# Editing a minibinder against a sigma-70 region 4 domain protein

The target was an RNA polymerase sigma-70 region 4 domain-containing protein from Catenulispora.

Target sequence: MTERGAFREKFDALDAAMRATLVFRYREGLPLAHVAQLVEADVERLGPRIERALAGLGCGEEALRQRLDELRDDPGLSSFALITVVRAERRRRRFRLGGLVWRRA

Starting binder sequence: STEEFVERMTRFFETYAEVAEGYLRSGPFSPAKKAVAESLIRLDHSKMRERIREFIAARGDASPRAGRQERELLEAADRYEAELLALLASR

Computed backbone of the complex, before any changes:
């Protein structure tokens, strides 16, 4: 497994909201409050979640920024592609919480 | 090659715009959401233009062709950015 492949595999294993959070925070450099608004999360919950994600990835903030910058022209990691996936995942969760369970085959 | 870069960037602009338009059409948006979305659109296209300039500069090719290709890519970035900002404003 290449060094780039190992990072990408770990990053892809994160949930959609955390993938978007890391890109907006570190690649785009947005304030945490704006990141929370984009991923529709409680800003107070994001800090600890980011710390855990960094630990799991095994890299510091600067290293993460550099790695995400290298992926900038991946269409699946564009800003609005990430938002779209986050919103789709939240729609599925709302249906499940509303008493309906939707599962993808 | 420069031709491969031009093709990749053009596809990236198109894919980005398609996805962004889908998000923007899901509006309307609050003023706060509009401000964040506008900032993101502008930042993303600023980075695209920076990448274009860096790639062409790194090739060291001062030919008229390379200049045209750079100009065409930068103009495309401007066009897509303007279209997305106009769509956002309408939401």
């Amino acid at each position: 497994m290449t060094e780039r492949g190992a990072f990408r595999e770990k990053f892809d294993a994160l949930d959609a909201a955390m993938r978007a959070t890391l890109v907006f925070r570190y690649r785009e450099g947005l304030p945490l409050a704006h990141v929370a608004q984009l991923v529709e999360a409680d800003v107070e919950r994001l800090g600890p979640r980011i710390e855990r994600a960094l630990a799991g990835l095994g890299c510091g903030e600067e290293a993460l920024r550099q790695r995400l910058d290298e992926l900038r022209d991946d269409p699946g990691l564009s800003s609005f592609a990430l938002i779209t996936v986050v919103r789709a995942e939240r729609r599925r969760r709302r249906f499940r919480l509303g008493g309906l369970v939707w599962r993808r085959a | 090659s420069t031709e491969e870069f031009v093709e990749r960037m053009t596809r990236f602009f198109e894919t980005y715009a398609e996805v962004a338009e889908g998000y923007l059409r899901s509006g309307p948006f609050s003023p706060a959401k509009k401000a964040v979305a506008e900032s993101l659109i502008r930042l993303d296209h600023s980075k695209m233009r920076e990448r274009i300039r860096e790639f062409i500069a790194a090739r060291g090719d001062a030919s008229p062709r390379a200049g045209r290709q750079e100009r065409e890519l930068l103009e495309a970035a401007d066009r897509y950015e303007a279209e997305l900002l106009a769509l956002l404003a309408s939401r």

No experiments stood behind these structures or binding outcomes; all were computed predictions.

## Candidate 1: p.Ser26Trp and p.Lys33Asn

Following p.Ser26Trp and p.Lys33Asn, the binder was predicted to bind more weakly than the starting design, which remained the current lead. In binder helix 1, Ser26 had hydrogen-bonded to target Arg87, whereas tryptophan only rested against it. Position 33, in helix 2, grazed target Gln37 before and after. The missing hydrogen bond may have contributed, as may contacts lost elsewhere with target Arg72 and Asp73.

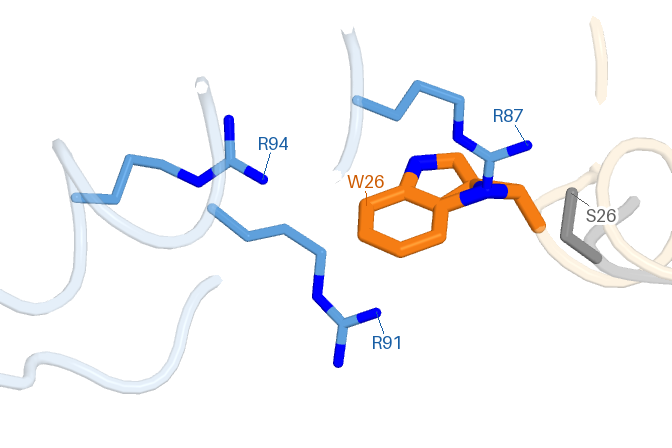
The p.Ser26Trp edit, with the old side chain in gray, the new in orange, and target Arg87, Arg91 and Arg94 in blue. Throughout, dashed lines are the polar contacts of just the one model drawn; the text counts only contacts that most of the models share.

## Candidate 2: p.Tyr16Met and p.Lys47Leu

Carrying p.Tyr16Met and p.Lys47Leu, the binder was expected to attach far less firmly than the current lead. Its Tyr16, in helix 1, had lain against target Ser78 and Phe80, and its Lys47, in helix 2, against target Arg72. The edits removed an aromatic ring and a charge, but no reliable binding arrangement emerged to show which loss mattered.

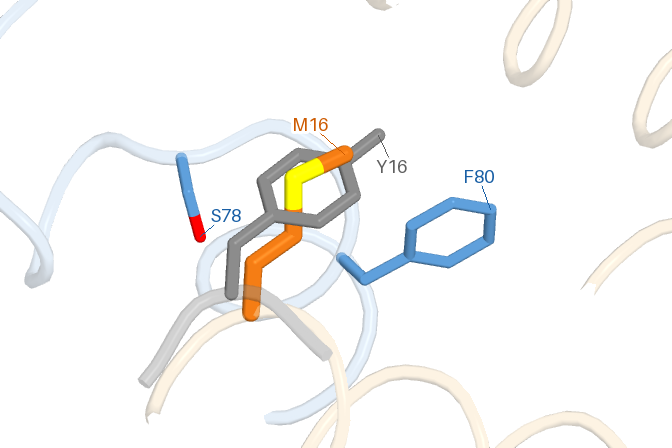
The p.Tyr16Met edit with target Ser78 and Phe80.

## Candidate 3: p.Ala20Leu and p.Leu43Ile

For p.Ala20Leu with p.Leu43Ile, the computed verdict was a large loss. Binder Ala20, in helix 1, had touched target Phe80, while Leu43 in helix 2 had met target Glu28. The variant could not be placed with confidence. Leucine may have been too bulky where a methyl group had sufficed, although the altered branching at position 43 could also have mattered.

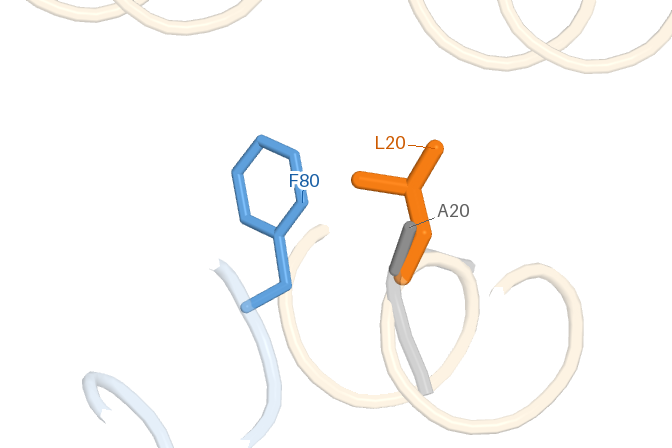
The p.Ala20Leu edit with target Phe80.

## Candidate 4: p.Phe12Trp and p.Leu43Lys

Once p.Phe12Trp and p.Leu43Lys were made, the modelled interaction was strengthened. Binder Lys43 kept leucine's contact with target Glu28 and added a hydrogen bond to its backbone, so a long chain ending in an amine plausibly suited this polar site. In binder helix 1, Trp12 still touched target Asp73 but gave up phenylalanine's contact with target Pro75. Neither edit was tested alone, and both were carried forward in the current lead.

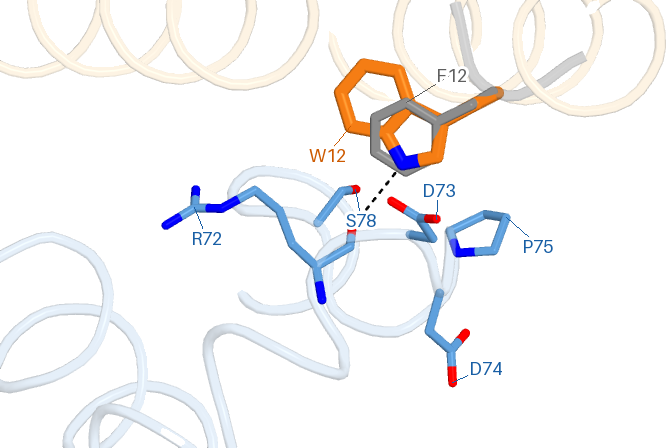
The p.Phe12Trp edit with target Arg72, Asp73, Asp74, Pro75 and Ser78.

## Candidate 5: p.Ala20Gln and p.Lys43Leu

The variant with p.Ala20Gln and p.Lys43Leu looked, in prediction, like a far worse binder than the current lead. Its position on the target was uncertain. Restoring binder Leu43 removed the amine that had bonded to the backbone of target Glu28. Yet the starting design had docked with that leucine, so crowding between binder Gln20 and target Phe80 was a likely further cause.

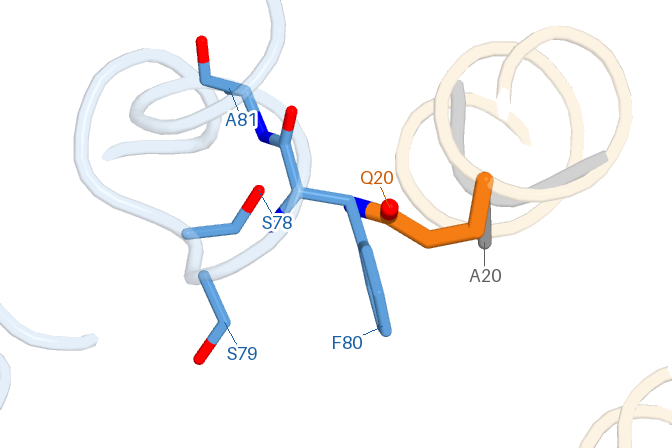
The p.Ala20Gln edit with target Ser78, Ser79, Phe80 and Ala81, the variant superimposed on the earlier design's pose.

## Candidate 6: p.Leu40Asn and p.Ile41Tyr

Following p.Leu40Asn and p.Ile41Tyr, predicted binding was much weaker. In binder helix 2, Leu40 had nestled among target Phe24, Leu38, Ser79 and Phe80, and its neighbour Ile41 had also met that Phe80. The binder now sat differently, with its Asn40 hydrogen-bonded to target Gln37 and its Tyr41 against target His34. A polar amide and a bulkier ring probably fitted the original, largely nonpolar patch poorly.

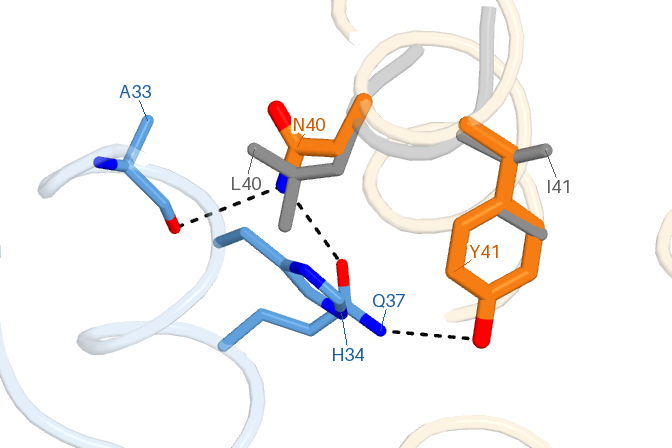
The p.Leu40Asn and p.Ile41Tyr edits with target Ala33, His34 and Gln37, the old binder superimposed on the new pose.

## Candidate 7: p.Tyr16His and p.Asp44Gln

Carrying p.Tyr16His and p.Asp44Gln, the binder was predicted to hold much less firmly. Its His16 reached target Phe80 but not Ser78. In binder helix 2, Gln44 removed a negative charge near target Glu28 but lost aspartate's hydrogen bond to target Ser79. Binder Lys43 also lost its bond to the target backbone, while binder Lys47 gained one at target Arg27. Easing the repulsion apparently did not repay the losses.

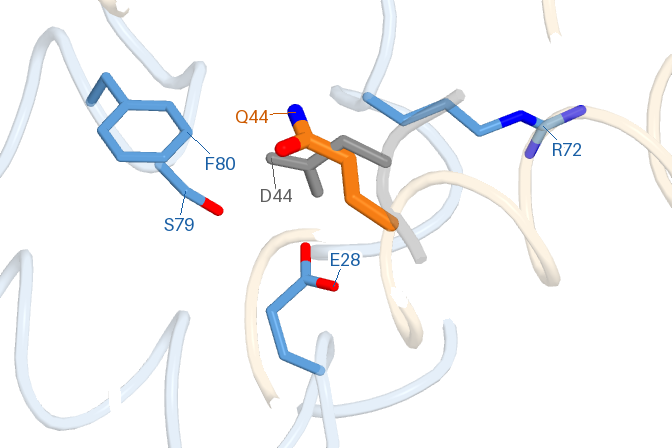
The p.Asp44Gln edit with target Glu28, Arg72, Ser79 and Phe80.

## Candidate 8: p.Ser26Phe and p.Arg51Phe

The predicted verdict on p.Ser26Phe with p.Arg51Phe was a large loss. Binder Phe26 gave up serine's hydrogen bond to target Arg87 and found no lasting partner. In helix 2, Phe51 leaned on target Arg72 and Asp73 but could not replace arginine's salt bridge to the latter. Aromatic surface seemed a poor substitute for polar bonds to these charged residues.

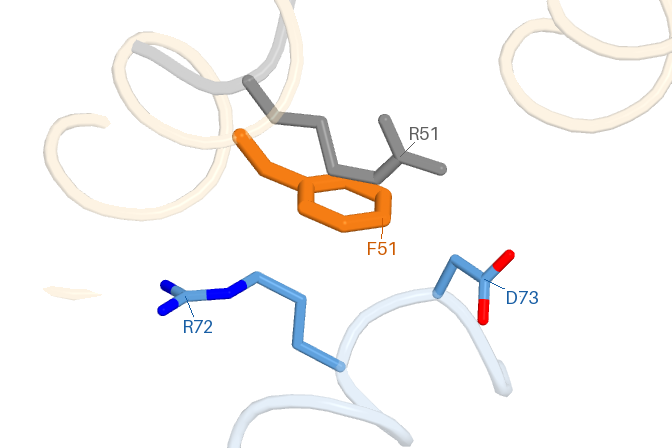
The p.Arg51Phe edit with target Arg72 and Asp73.

## Candidate 9: p.Asp44Leu and p.Lys47Gln

Once p.Asp44Leu and p.Lys47Gln were made, the computed interaction was severely undermined. Leucine could not reproduce the hydrogen bond from binder Asp44 to target Ser79, and glutamine replaced a lysine that had touched target Arg72. With no dependable model of the complex, both remained only possible causes.

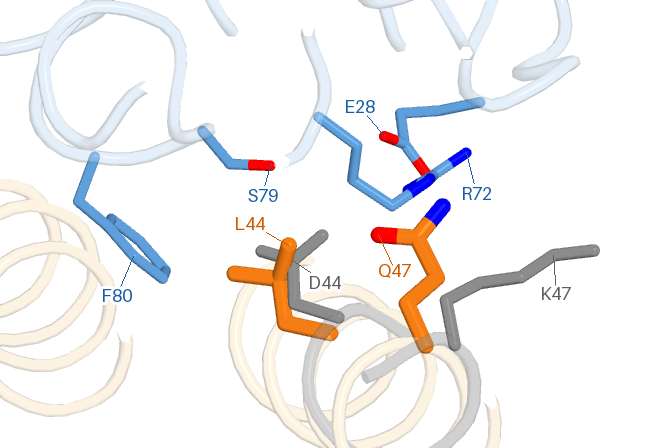
The p.Asp44Leu and p.Lys47Gln edits with target Glu28, Arg72, Ser79 and Phe80, the variant superimposed on the earlier design's pose.

## Candidate 10: p.Trp12Lys and p.Tyr23Phe

The variant with p.Trp12Lys and p.Tyr23Phe was modelled as a far worse binder than the current lead. In binder helix 1, Phe23 kept tyrosine's contacts with target Phe80, Ile83 and Arg87. Binder Lys12 formed a salt bridge with target Asp73, but binder Arg8 lost its own, and contacts with target Pro75 and Ser78 disappeared. Since salt bridges also appeared elsewhere, the contacts did not readily explain so large a drop.

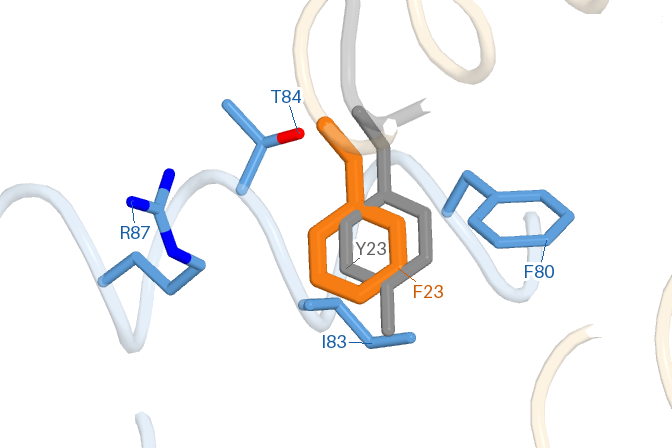
The p.Tyr23Phe edit with target Phe80, Ile83, Thr84 and Arg87.

## Candidate 11: p.Ala20Leu and p.Lys33Ile

Following p.Ala20Leu and p.Lys33Ile, the binder was expected to bind far more weakly. Its Leu20 still met target Phe80, and its Ile33 traded a like-charge approach to target Arg87 for contact with target Gln37 and Leu38. However, binder Leu40 lost target Leu38, and polar bonds to target Ser79 and Asp73 vanished. Extra bulk at position 20 may have unsettled the fit, consistent with the earlier enlargements there.

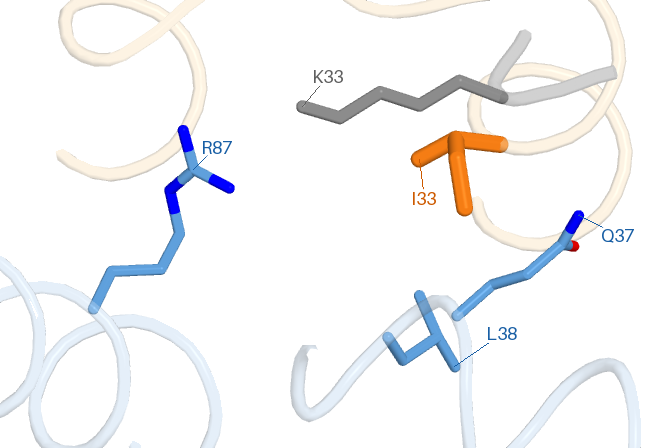
The p.Lys33Ile edit with target Gln37, Leu38 and Arg87.

## Candidate 12: p.Ser26Gly and p.Ala37Val

Carrying p.Ser26Gly and p.Ala37Val, the binder was predicted to attach more firmly. In helix 2, Val37 settled against target Phe80, which alanine had scarcely reached. The backbones of binder Gly26 and Tyr23 hydrogen-bonded to target Arg87, while binder Lys33 and Lys47 gained salt bridges to target Glu40 and Glu28, respectively. Together these apparently outweighed packing lost at target Asp73, Pro75 and Ser78. Both edits passed into the current lead, sharing the credit.

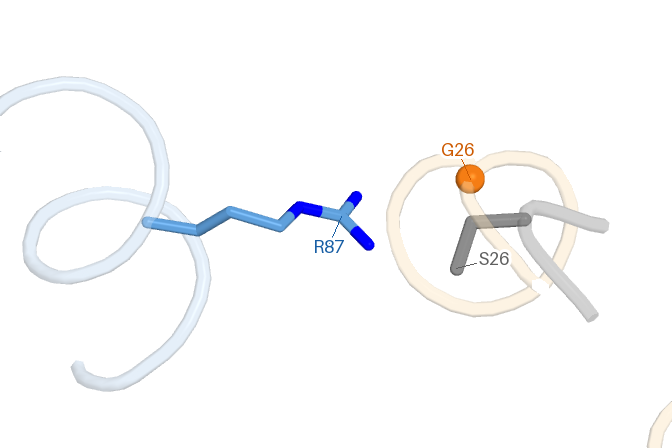
The p.Ser26Gly edit with target Arg87.

## Candidate 13: p.Phe29Tyr and p.Ile41Ala

For p.Phe29Tyr with p.Ile41Ala, the computed verdict was a large loss. Phe29, in a binder loop, had only brushed target Arg87, and tyrosine made no consistent contact. Shortening binder Ile41 removed its contact with target Phe80. The binder shifted, and its Leu40 lost that ring too, suggesting that isoleucine had helped to seat helix 2.

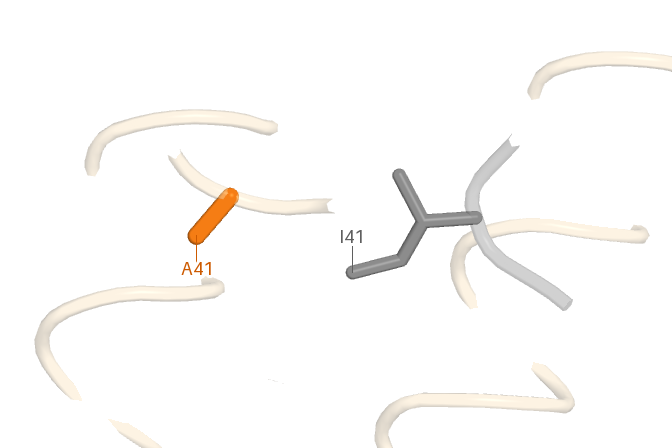
The p.Ile41Ala edit, with the old binder superimposed on the new pose and no target residue near enough to draw.

## Candidate 14: p.Tyr16Phe and p.Gly26Asp

Once p.Tyr16Phe and p.Gly26Asp were made, the predicted interaction was undermined. Binder Asp26 kept the backbone hydrogen bond to target Arg87 and added salt bridges to target Arg87 and Arg91. Meanwhile, binder Phe16 lost steady contact with target Phe80, and hydrogen bonds to target Ser79 and the Glu28 backbone disappeared. Better charge pairing, including binder Lys43 with target Glu28, seemingly failed to compensate.

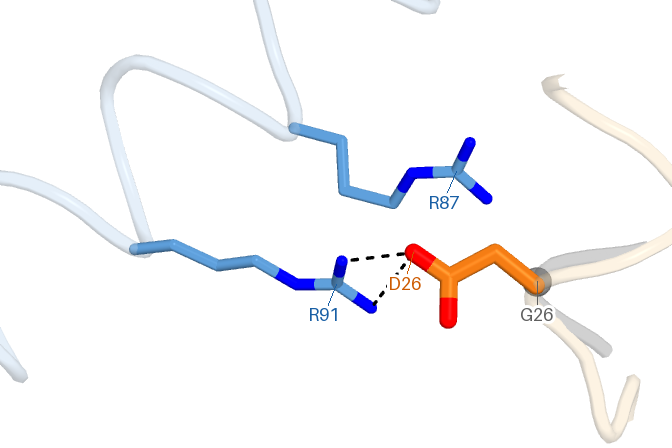
The p.Gly26Asp edit with target Arg87 and Arg91.

## Candidate 15: p.Val19Ala and p.Lys47Glu

The variant with p.Val19Ala and p.Lys47Glu looked, by computation, like a worse binder than the current lead. In binder helix 1, Ala19 retained valine's contact with target Phe80 but not Ala81. Binder Glu47 paired with target Arg72 but put a like charge beside target Glu28, whose salt bridge passed to binder Lys43. Either the reduced packing or the repulsion could have been responsible.

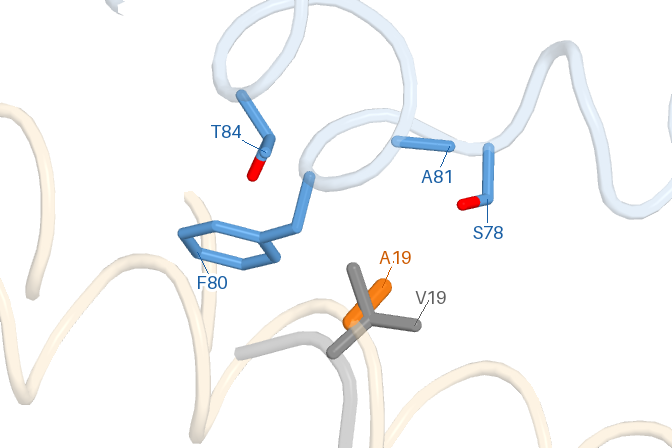
The p.Val19Ala edit with target Ser78, Phe80, Ala81 and Thr84.

## Candidate 16: p.Tyr23Trp and p.Asp44Arg

Following p.Tyr23Trp and p.Asp44Arg, modelled binding was weaker. Binder Trp23 preserved tyrosine's contacts and also reached target Thr84. Binder Arg44 formed a salt bridge with target Glu28, but approached positively charged target Arg27 and lacked the hydrogen bond to target Ser79. Because binder Lys47 lost its own bridge to that glutamate, the new pairing may have added little.

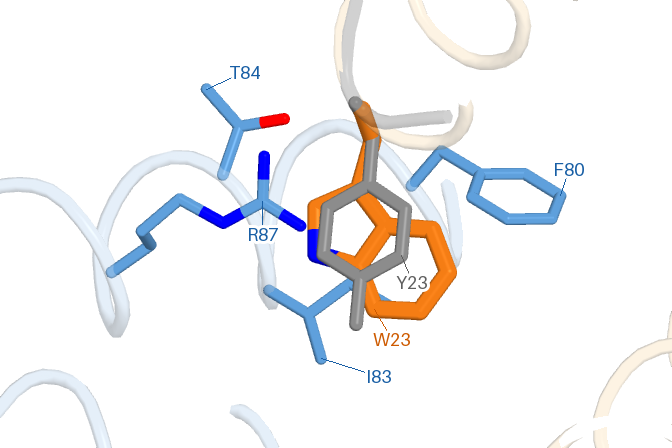
The p.Tyr23Trp edit with target Phe80, Ile83, Thr84 and Arg87.

## Candidate 17: p.Tyr23Glu and p.Asp44Asn

Carrying p.Tyr23Glu and p.Asp44Asn, the binder was expected to attach far less firmly. No trustworthy placement emerged. Glutamate was probably a poor replacement for the binder ring that had covered nonpolar target Phe80 and Ile83, even with target Arg87 nearby. Binder Asn44 might also have altered the hydrogen bond to target Ser79.

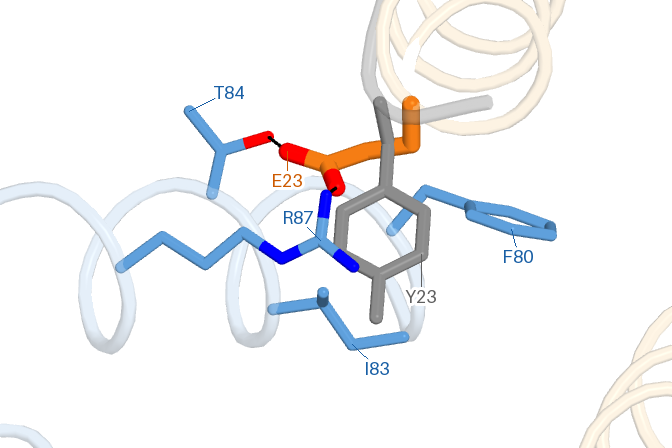
The p.Tyr23Glu edit with target Phe80, Ile83, Thr84 and Arg87.

## Candidate 18: p.Leu40Lys and p.Arg51Gln

The predicted verdict on p.Leu40Lys with p.Arg51Gln was a large loss. The bound geometry remained uncertain. In the previous arrangement, binder Lys40 would have put a charge among target Phe24, Leu38 and Phe80, a likely penalty, while neutral binder Gln51 could not have kept the salt bridge to target Asp73.

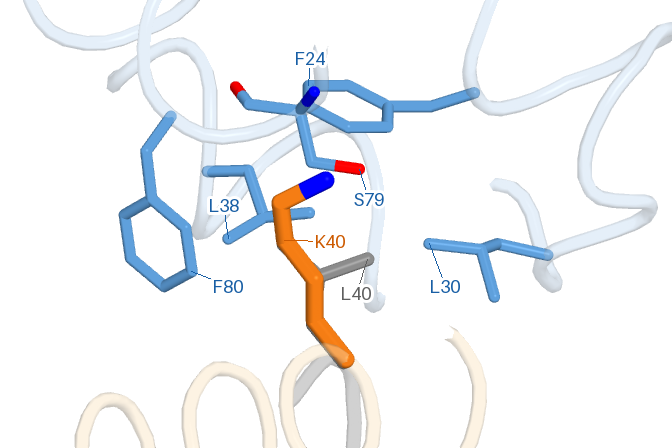
The p.Leu40Lys edit with target Phe24, Leu30, Leu38, Ser79 and Phe80, the variant superimposed on the earlier design's pose.

## The resulting design

Candidate 12 was the best overall, combining p.Phe12Trp, p.Ser26Gly, p.Ala37Val and p.Leu43Lys. It was predicted to bind far better than the starting design, and its interface was modelled with confidence.

Final binder sequence: STEEFVERMTRWFETYAEVAEGYLRGGPFSPAKKAVVESLIRKDHSKMRERIREFIAARGDASPRAGRQERELLEAADRYEAELLALLASR

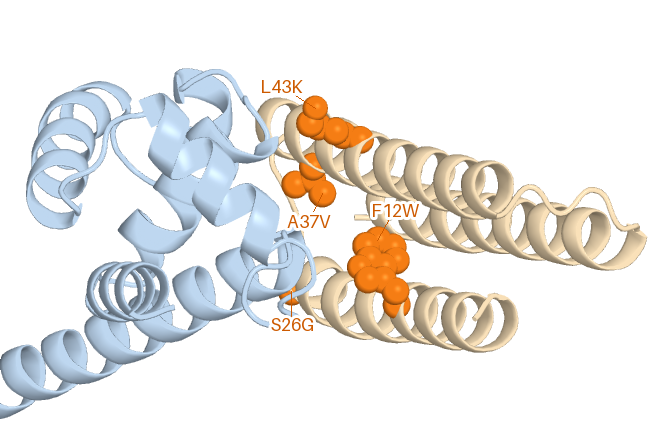
The whole final complex, with the target in pale blue, the binder in pale orange and side chains that differ from the start as orange spheres.

## What this target wanted from a binder

The predictions favored a snug hydrophobic surround for target Phe80, built from the binder's aromatic Tyr16 and Tyr23, small Ala20, and aliphatic Val19, Val37, Leu40 and Ile41. Binder Val36 and Leu40 extended this surface to target Leu38, and Leu40 also reached target Phe24.

Around that core, they favored well-placed polar groups. The backbones of binder Tyr23 and Gly26 bonded to target Arg87, binder Lys43 to the backbone of target Glu28, and binder Asp44 to target Ser79. The binder's positive Lys33, Lys47 and Arg51 paired with target Glu40, Glu28 and Asp73, respectively.

Because edits came in pairs, preferences at single positions remained inferences. Within that limit, the predictions argued against enlarging binder Ala20, making position 40 polar or charged, shrinking Val19 or Ile41, putting a ring at position 26, or replacing Tyr16, Tyr23, Asp44 or Arg51. They favored new salt bridges only where the packing around target Phe80 and the nearby hydrogen bonds were also preserved.